An edge of exposed protein strand poses a double problem for a binder. Its backbone needs hydrogen-bond partners to replace water, while the greasy side chains beside it need close-fitting nonpolar cover. This site, on an SgcJ/EcaC family oxidoreductase from Desulfonatronovibrio, combined both demands with a scattering of charges. The binder was a nanobody, and a script chose swaps to try on the best design so far, called the parent. Every structure and binding effect here was a computational prediction, with nothing measured.

The target sequence: MEEKTKVSDRLKEWCQALKSADPENILACYDVHASLLPTLSSRIRRTRPELREYFEFLVQLEPGCTVQDEHVRIYGDIAINSGSYTFHVSKGGDRAAVPARFTFVYRNTGDNWLIVEHHSSLFPDD

The starting nanobody, numbered sequentially along the chain: QVQLVESGGGLVQAGGSLRLSCAASGSESIIFQRGWYRQAPGKQRELVAAIASGGIKTYADSVKGRFTLSRDNAKNTVYLQMNSLKPEDTAVYYCNVFNGDFYWGQGTQVTVSS

This is the structural model for those sequences.
Amino acid sequence: MEEKTKVSDRLKEWCQALKSADPENILACYDVHASLLPTLSSRIRRTRPELREYFEFLVQLEPGCTVQDEHVRIYGDIAINSGSYTFHVSKGGDRAAVPARFTFVYRNTGDNWLIVEHHSSLFPDD
Amino acid sequence: QVQLVESGGGLVQAGGSLRLSCAASGSESIIFQRGWYRQAPGKQRELVAAIASGGIKTYADSVKGRFTLSRDNAKNTVYLQMNSLKPEDTAVYYCNVFNGDFYWGQGTQVTVSS
């Protein structure tokens, strides 16, 4: 299997993990030392407990994700995927869409690509 | 937190037009989506129109081509232009925003007589 396809699959799995509404499923995509710059919070998360706290908030919004664009580049045991996605959130039947842009940085651990850095920013207005 | 002030509802004959507006104030938090829902008596609240970041708009099928959503970011205001109104558009129209949580206006009555 091509390494680019494996990295792209990690993004699909990340979107599936969001739908699971279980923070531990989402955290499993991340290296234990990962950093997260999330769209829905101003606070950068740099520790496992900080990432967990963010995803505990996020799963309350019943999140989903659709990917519009992605571009995978491989540099040895580091991979970068950048592009755009839309978060779909709901609470009590109320729904919102949050278009955003992303960069995921992965490190190959020998048998998996884990997220070491994730930047997600609001898709800008014109 | 976020306060929403709706205006522009009223009574209008079928085929007529109304313009609703909703001004948001209060929180410094970024608003990720703004929109309008409506609820007719005995029915569930339904999405009418919404606008998200990047200017991406969503409309209910029943209003496409008749209703136009626009925004003025400088005034933190969204507008719903409702043309070719039908009796089935009669409802309370609610302004809604999402900034990480959902906020609702008090609602404005729209009544379309035949």

In the starting model, the nanobody's CDR1 loop lay against the target's L40, L122 and the strand from R95 to V98. CDR2 met target P99, L122 and D125, while CDR3 covered the helix residue L61 and strand residues between V89 and V98.

## Mutant 1: positions 98 and 102

Binding was modelled for F98→Y with F102→W, which together hurt it. In CDR3, Y98 still covered target V89, A96 and V98 but let go of L61, perhaps because a hydroxyl suited that greasy patch poorly. W102 touched the same residues as the old phenylalanine. Among other shifts, the binder's D101 lost its salt bridge to target K91.

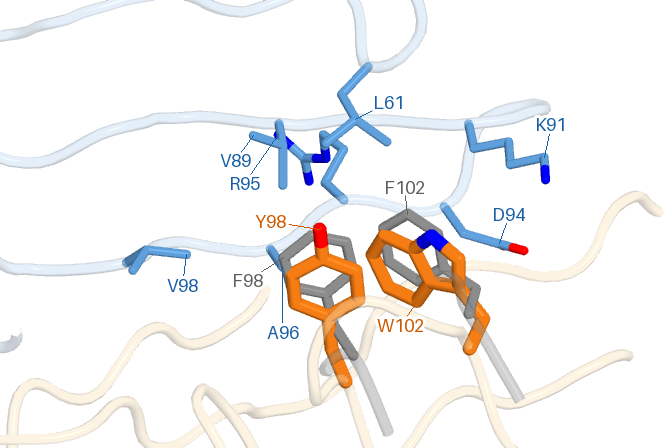
F102→W and F98→Y near target L61, V89, K91 and A96, with old side chains gray, new ones orange and target residues blue. Dashes in these pictures mark polar contacts in a single prediction; the text goes by what most predictions agree on, which may be fewer bonds.

## Mutant 2: positions 33 and 56

After Q33→V and I56→Y, predicted binding deteriorated sharply, and no reliable complex emerged. The binder's Q33 had hydrogen-bonded to the backbone of target R95 and A97, which a valine side chain cannot do. Tyrosine may also have been too bulky where I56 had rested on target P99.

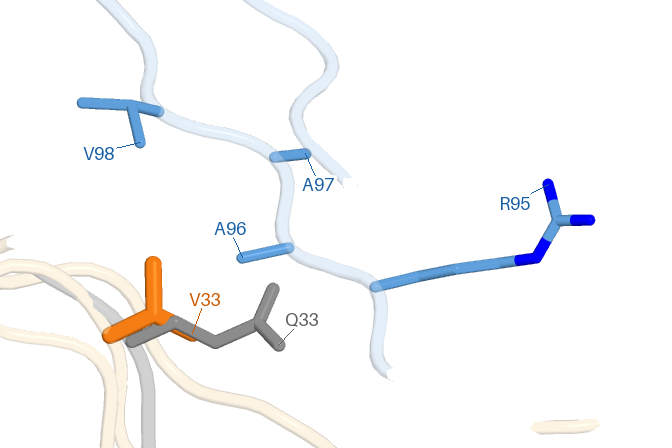
Q33→V beside target R95, A96, A97 and V98.

## Mutant 3: positions 34 and 55

For R34→M with G55→A, the model expected binding to rise. In CDR2, G55 had only grazed target D125, whereas A55 hydrogen-bonded to it through the backbone. Alanine may have steadied the loop, since it allows fewer conformations than glycine. Neither arginine nor methionine at binder position 34 held a lasting contact, so that swap's role was unexplained. Although framework bonds to target D94 and R95 were lost, this mutant became the parent.

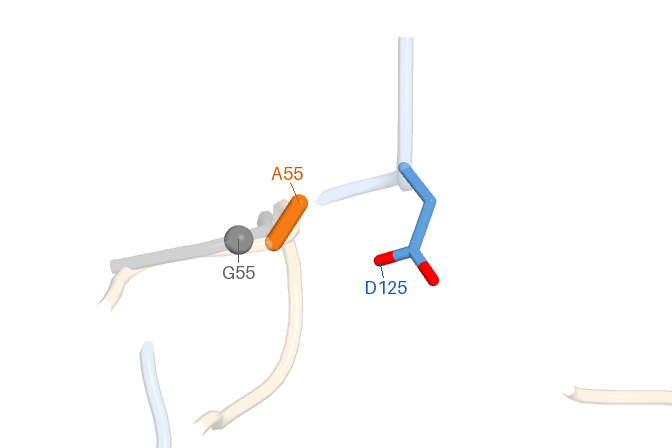
G55→A beside target D125.

## Mutant 4: positions 53 and 100

With S53→H and G100→Y in place, the target was predicted to be engaged far worse than by the parent. H53 lay against target L122 and D125 but lacked the serine's hydrogen bond to the P99 backbone. Y100 reached target L40, where glycine had merely brushed F57 and L61. The added contact may have been poor compensation for the missing bond.

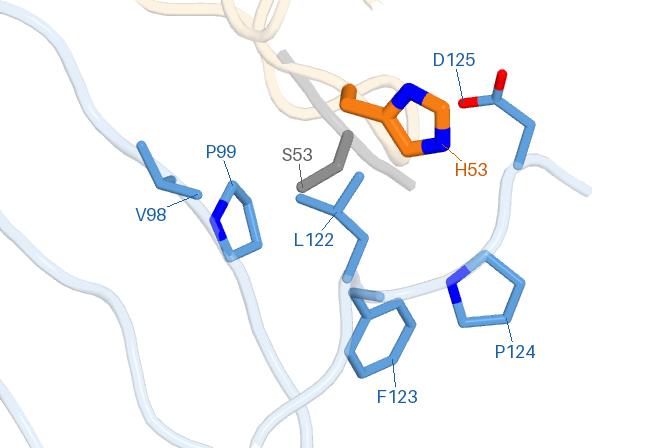
S53→H among target P99, L122, F123 and D125.

## Mutant 5: positions 52 and 55

Binding was computed for A52→V with A55→R, which hurt it badly. V52 touched target P99 just as alanine had. Arginine might seem a natural partner for target D125, but R55 only leaned on it, forming no salt bridge and losing the backbone hydrogen bond. The binder's S53 also came away from target P99 and L122, suggesting that CDR2 had been unseated.

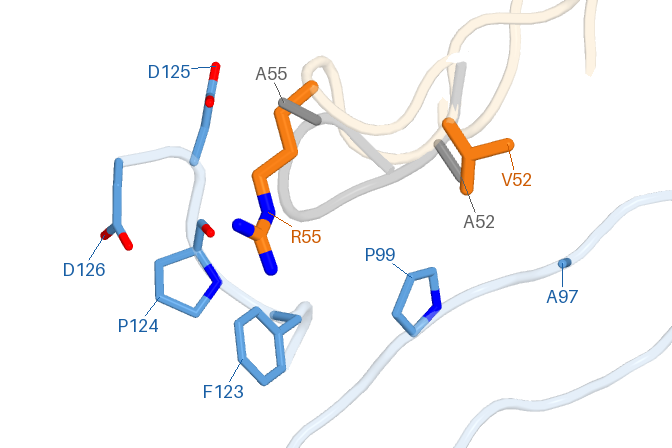
A55→R and A52→V near target A97, P99, F123 and D125.

## Mutant 6: positions 32 and 55

Following F32→L and A55→W, modelled binding fell steeply, leaving no trustworthy pose. The binder's F32 had bridged target L40, V98 and L122, a spread that leucine might not span. Tryptophan also put a large ring where little alanine had sat by target D125.

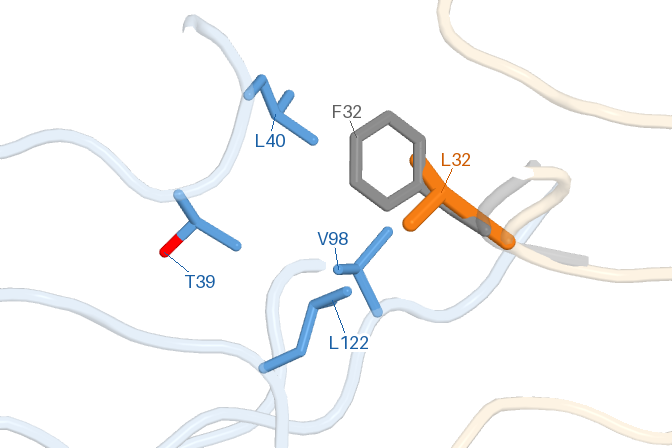
F32→L near target T39, L40, V98 and L122.

## Mutant 7: positions 56 and 98

For I56→V with F98→L, the model expected a large drop in binding and could not place the nanobody confidently. Both swaps kept the residue greasy but made it smaller. That may have left gaps over target P99, which I56 had covered, and over F98's partners L61, V89, A96 and V98.

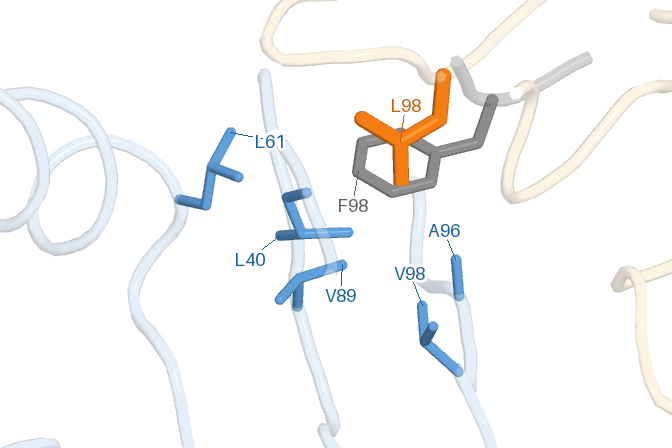
F98→L near target L61, V89, A96 and V98.

## Mutant 8: positions 54 and 100

Carrying G54→Y and G100→K, the nanobody was predicted to engage the target worse than the parent did. Y54 covered target P99 and F123 and kept its backbone bond to D125, but glycine's backbone bond to F123 disappeared. K100 reached target F57. Meanwhile the binder's A52 lost its contact with P99, and S53 its bond there, so the new packing seemed to cost CDR2 its alignment.

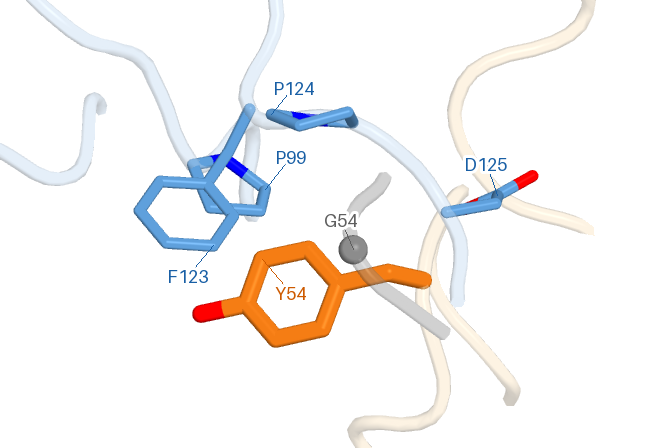
G54→Y beside target P99, F123, P124 and D125.

## Mutant 9: positions 33 and 56

Binding was evaluated for Q33→F with I56→V, and the prediction was far poorer, with no dependable pose. Phenylalanine offered no substitute for the glutamine amide that had bonded to the target backbone at R95 and A97. Valine again shortened the side chain facing target P99.

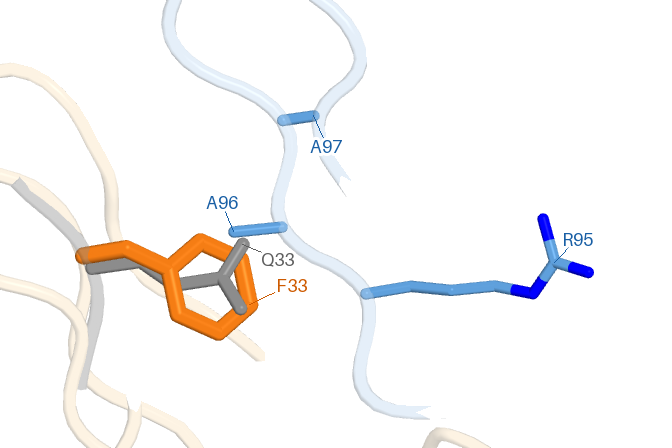
Q33→F beside target R95, A96 and A97.

## Mutant 10: positions 32 and 102

After F32→I and F102→Y, computed binding deteriorated severely, and the model settled on no convincing complex. Isoleucine replaced the flat ring against target L40, V98 and L122 with a shorter, branched shape. Tyrosine added a hydroxyl to the ring that had lain on target K91 and D94 to A96. Either could have been responsible.

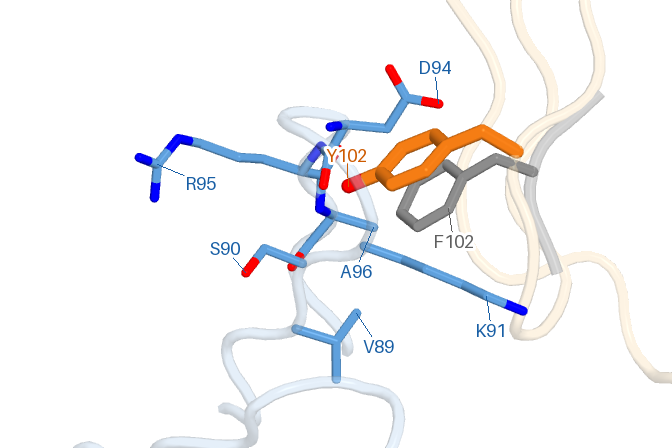
F102→Y, laid onto the earlier design's pose, near target K91, D94, R95 and A96.

## Mutant 11: positions 33 and 101

For Q33→I with D101→P, binding was expected to fall a long way, and the pose became uncertain. Both swaps removed polar partners: Q33 had bonded to the target's backbone, and D101 had paired with target K91. Proline may also have bent CDR3 out of shape.

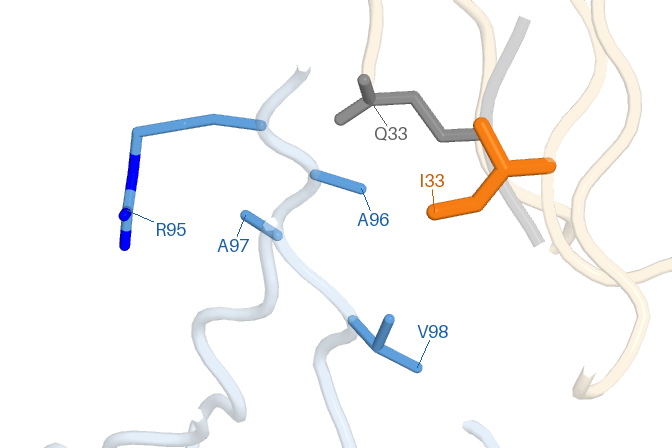
Q33→I beside target R95, A96, A97 and V98.

## Mutant 12: positions 54 and 98

With G54→P and F98→S, predicted engagement was much worse than the parent's, and no credible pose remained. Proline has no backbone NH to donate, a likely handicap where G54 had bonded to target F123 and D125. Serine was small and polar where F98 had covered the greasy patch around target V89.

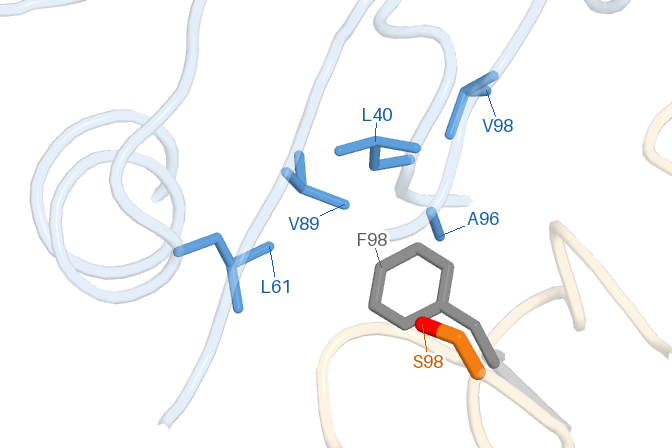
F98→S near target L61, V89, A96 and V98.

## Mutant 13: positions 53 and 98

Binding was modelled for S53→W with F98→V, which damaged it greatly and left the placement in doubt. Tryptophan probably crowded the spot where serine had bonded to target P99 and touched L122. Valine posed the opposite problem, offering much less surface than F98 to target L61 and V89.

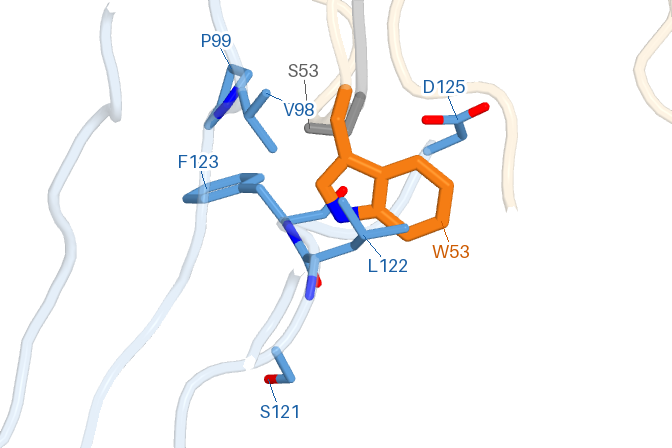
S53→W, laid onto the earlier design's pose, among target P99, L122 and F123.

## Mutant 14: positions 100 and 102

After G100→L and F102→W, predicted binding improved. L100 packed against target L40 and F57, adding nonpolar cover that glycine could not supply. W102 kept the phenylalanine's contacts, extended to target L61, V89 and S90, and hydrogen-bonded to the R95 backbone, as an indole NH can. Tryptophan had made none of these gains beside Y98 in mutant 1, so its fit appeared to depend on its neighbours. Both swaps were carried into the new parent.

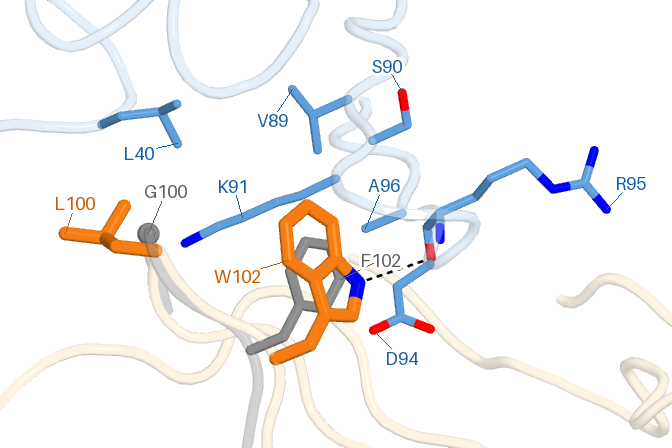
F102→W and G100→L near target L40, V89, K91 and R95.

## Mutant 15: positions 53 and 54

For S53→D with G54→F, the model expected binding to plunge and found no secure pose. Aspartate brought a negative charge where serine had met target L122 and the P99 backbone, not far from the acidic D125. Phenylalanine may have obstructed the close approach that G54 had made to target F123.

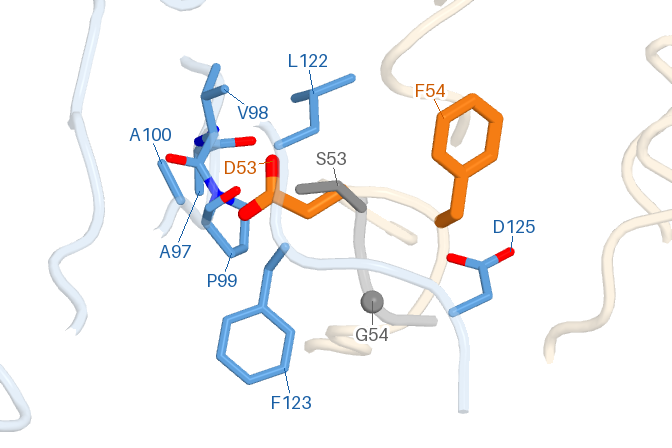
S53→D and G54→F, laid onto the earlier design's pose, near target P99, L122, F123 and D125.

## Mutant 16: positions 55 and 56

With A55→I and I56→L in place, modelled engagement was far below the parent's. I55 packed on target P99 and F123 but gave up the backbone bond to D125, while L56 stayed on P99. The binder's S53 and G54 also lost their bonds to the target backbone. Once more, added greasy contact in CDR2 apparently failed to repay lost hydrogen bonds.

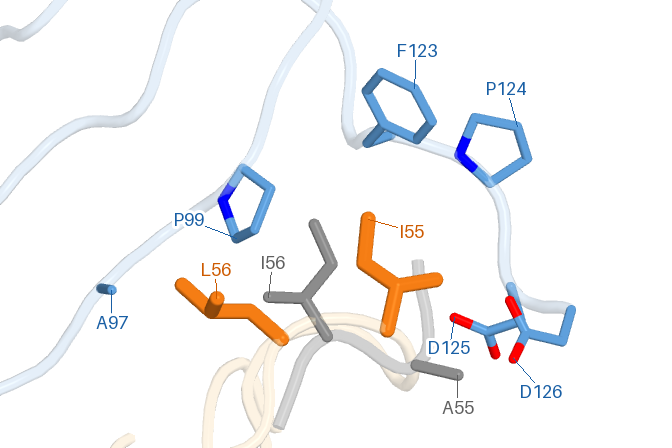
A55→I and I56→L near target A97, P99, F123 and D125.

## Mutant 17: positions 32 and 98

Binding was computed for F32→V with F98→D, which weakened it drastically and gave no reliable structure. The swaps removed the rings that had flanked target V98. Valine probably reached less of target L40 and L122, and aspartate would be costly to bury against target L61 and V89.

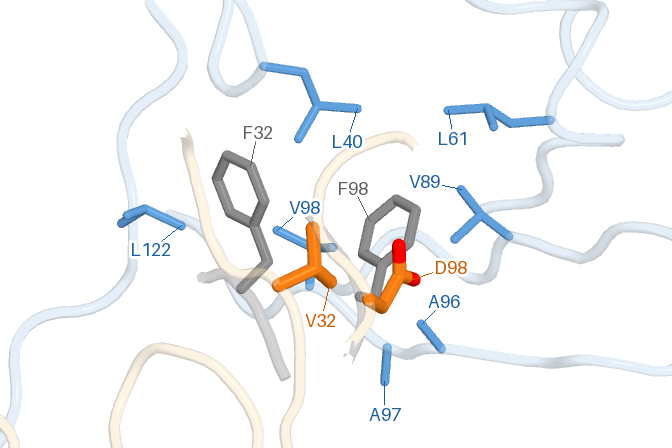
F32→V and F98→D, laid onto the earlier design's pose, near target L40, L61, V89, V98 and L122.

## Mutant 18: positions 54 and 100

Following G54→L and L100→F, predicted binding deteriorated heavily, with no confident placement. Leucine added bulk where glycine had bonded to target F123 and D125. A rigid phenyl ring may also have fitted target L40 and F57 less well than L100 had.

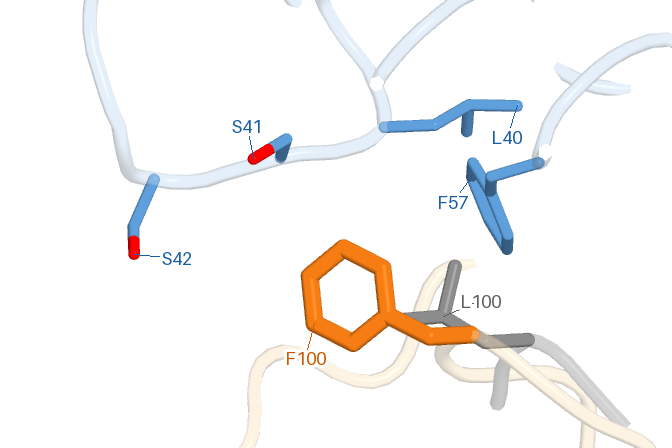
L100→F near target L40, S41, S42 and F57.

## Mutant 19: positions 32 and 52

For F32→Y with A52→Y, the model expected binding to rise. Y32 preserved the aromatic contact with target L40, V98 and L122. Y52 kept target P99 and extended to A97, plausibly covering strand surface beyond alanine's reach. There were losses too: the binder's Q33 released target R95, F98 left V98, and D101 parted from K91. Both swaps were kept.

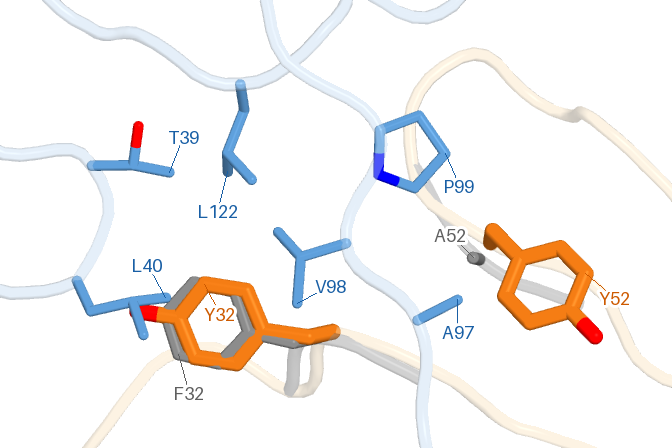
F32→Y and A52→Y near target L40, A97, V98, P99 and L122.

## What this target wants

Mutant 19 was the best design overall, with a confidently modelled interface and far better predicted binding than the start. It carried F32→Y, R34→M, A52→Y, G55→A, G100→L and F102→W.

The final sequence: QVQLVESGGGLVQAGGSLRLSCAASGSESIIYQMGWYRQAPGKQRELVAAIYSGAIKTYADSVKGRFTLSRDNAKNTVYLQMNSLKPEDTAVYYCNVFNLDWYWGQGTQVTVSS

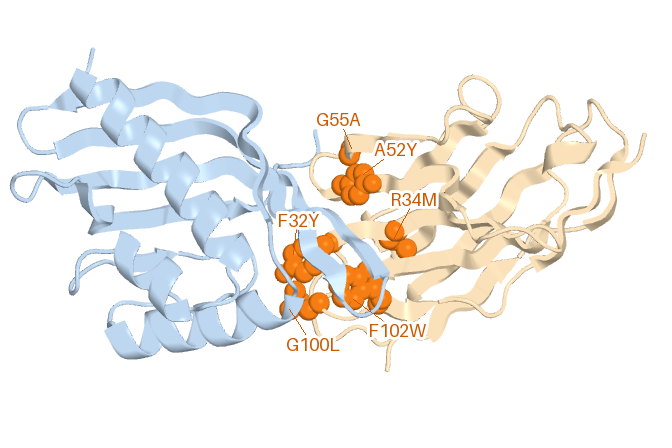
The whole final complex, with the target pale blue, the binder pale orange and side chains that differ from the start as orange spheres.

Because swaps always came in pairs, preferences at single positions remained inferences. The predictions favored broad nonpolar cover: an aromatic at binder position 32 for target L40, V98 and L122, phenylalanine at 98 for V89 and A96, and leucine at 100 for L40 and F57. They also favored tryptophan at binder position 102 across target V89 to A96, with Y52 and I56 over target P99.

For the polar anchors, the predictions favored the binder's Q33 against the target's A97 backbone, and a compact S53, G54 and A55 bonding to target P99, F123 and D125. Framework residues R71 and N73 also held D125, though neither was varied. The changes to avoid were bulk at binder positions 53 to 55, nonpolar replacements for Q33, and removal of the rings at 32 and 98. Extra surface appeared to pay when CDR2 kept its hydrogen bonds.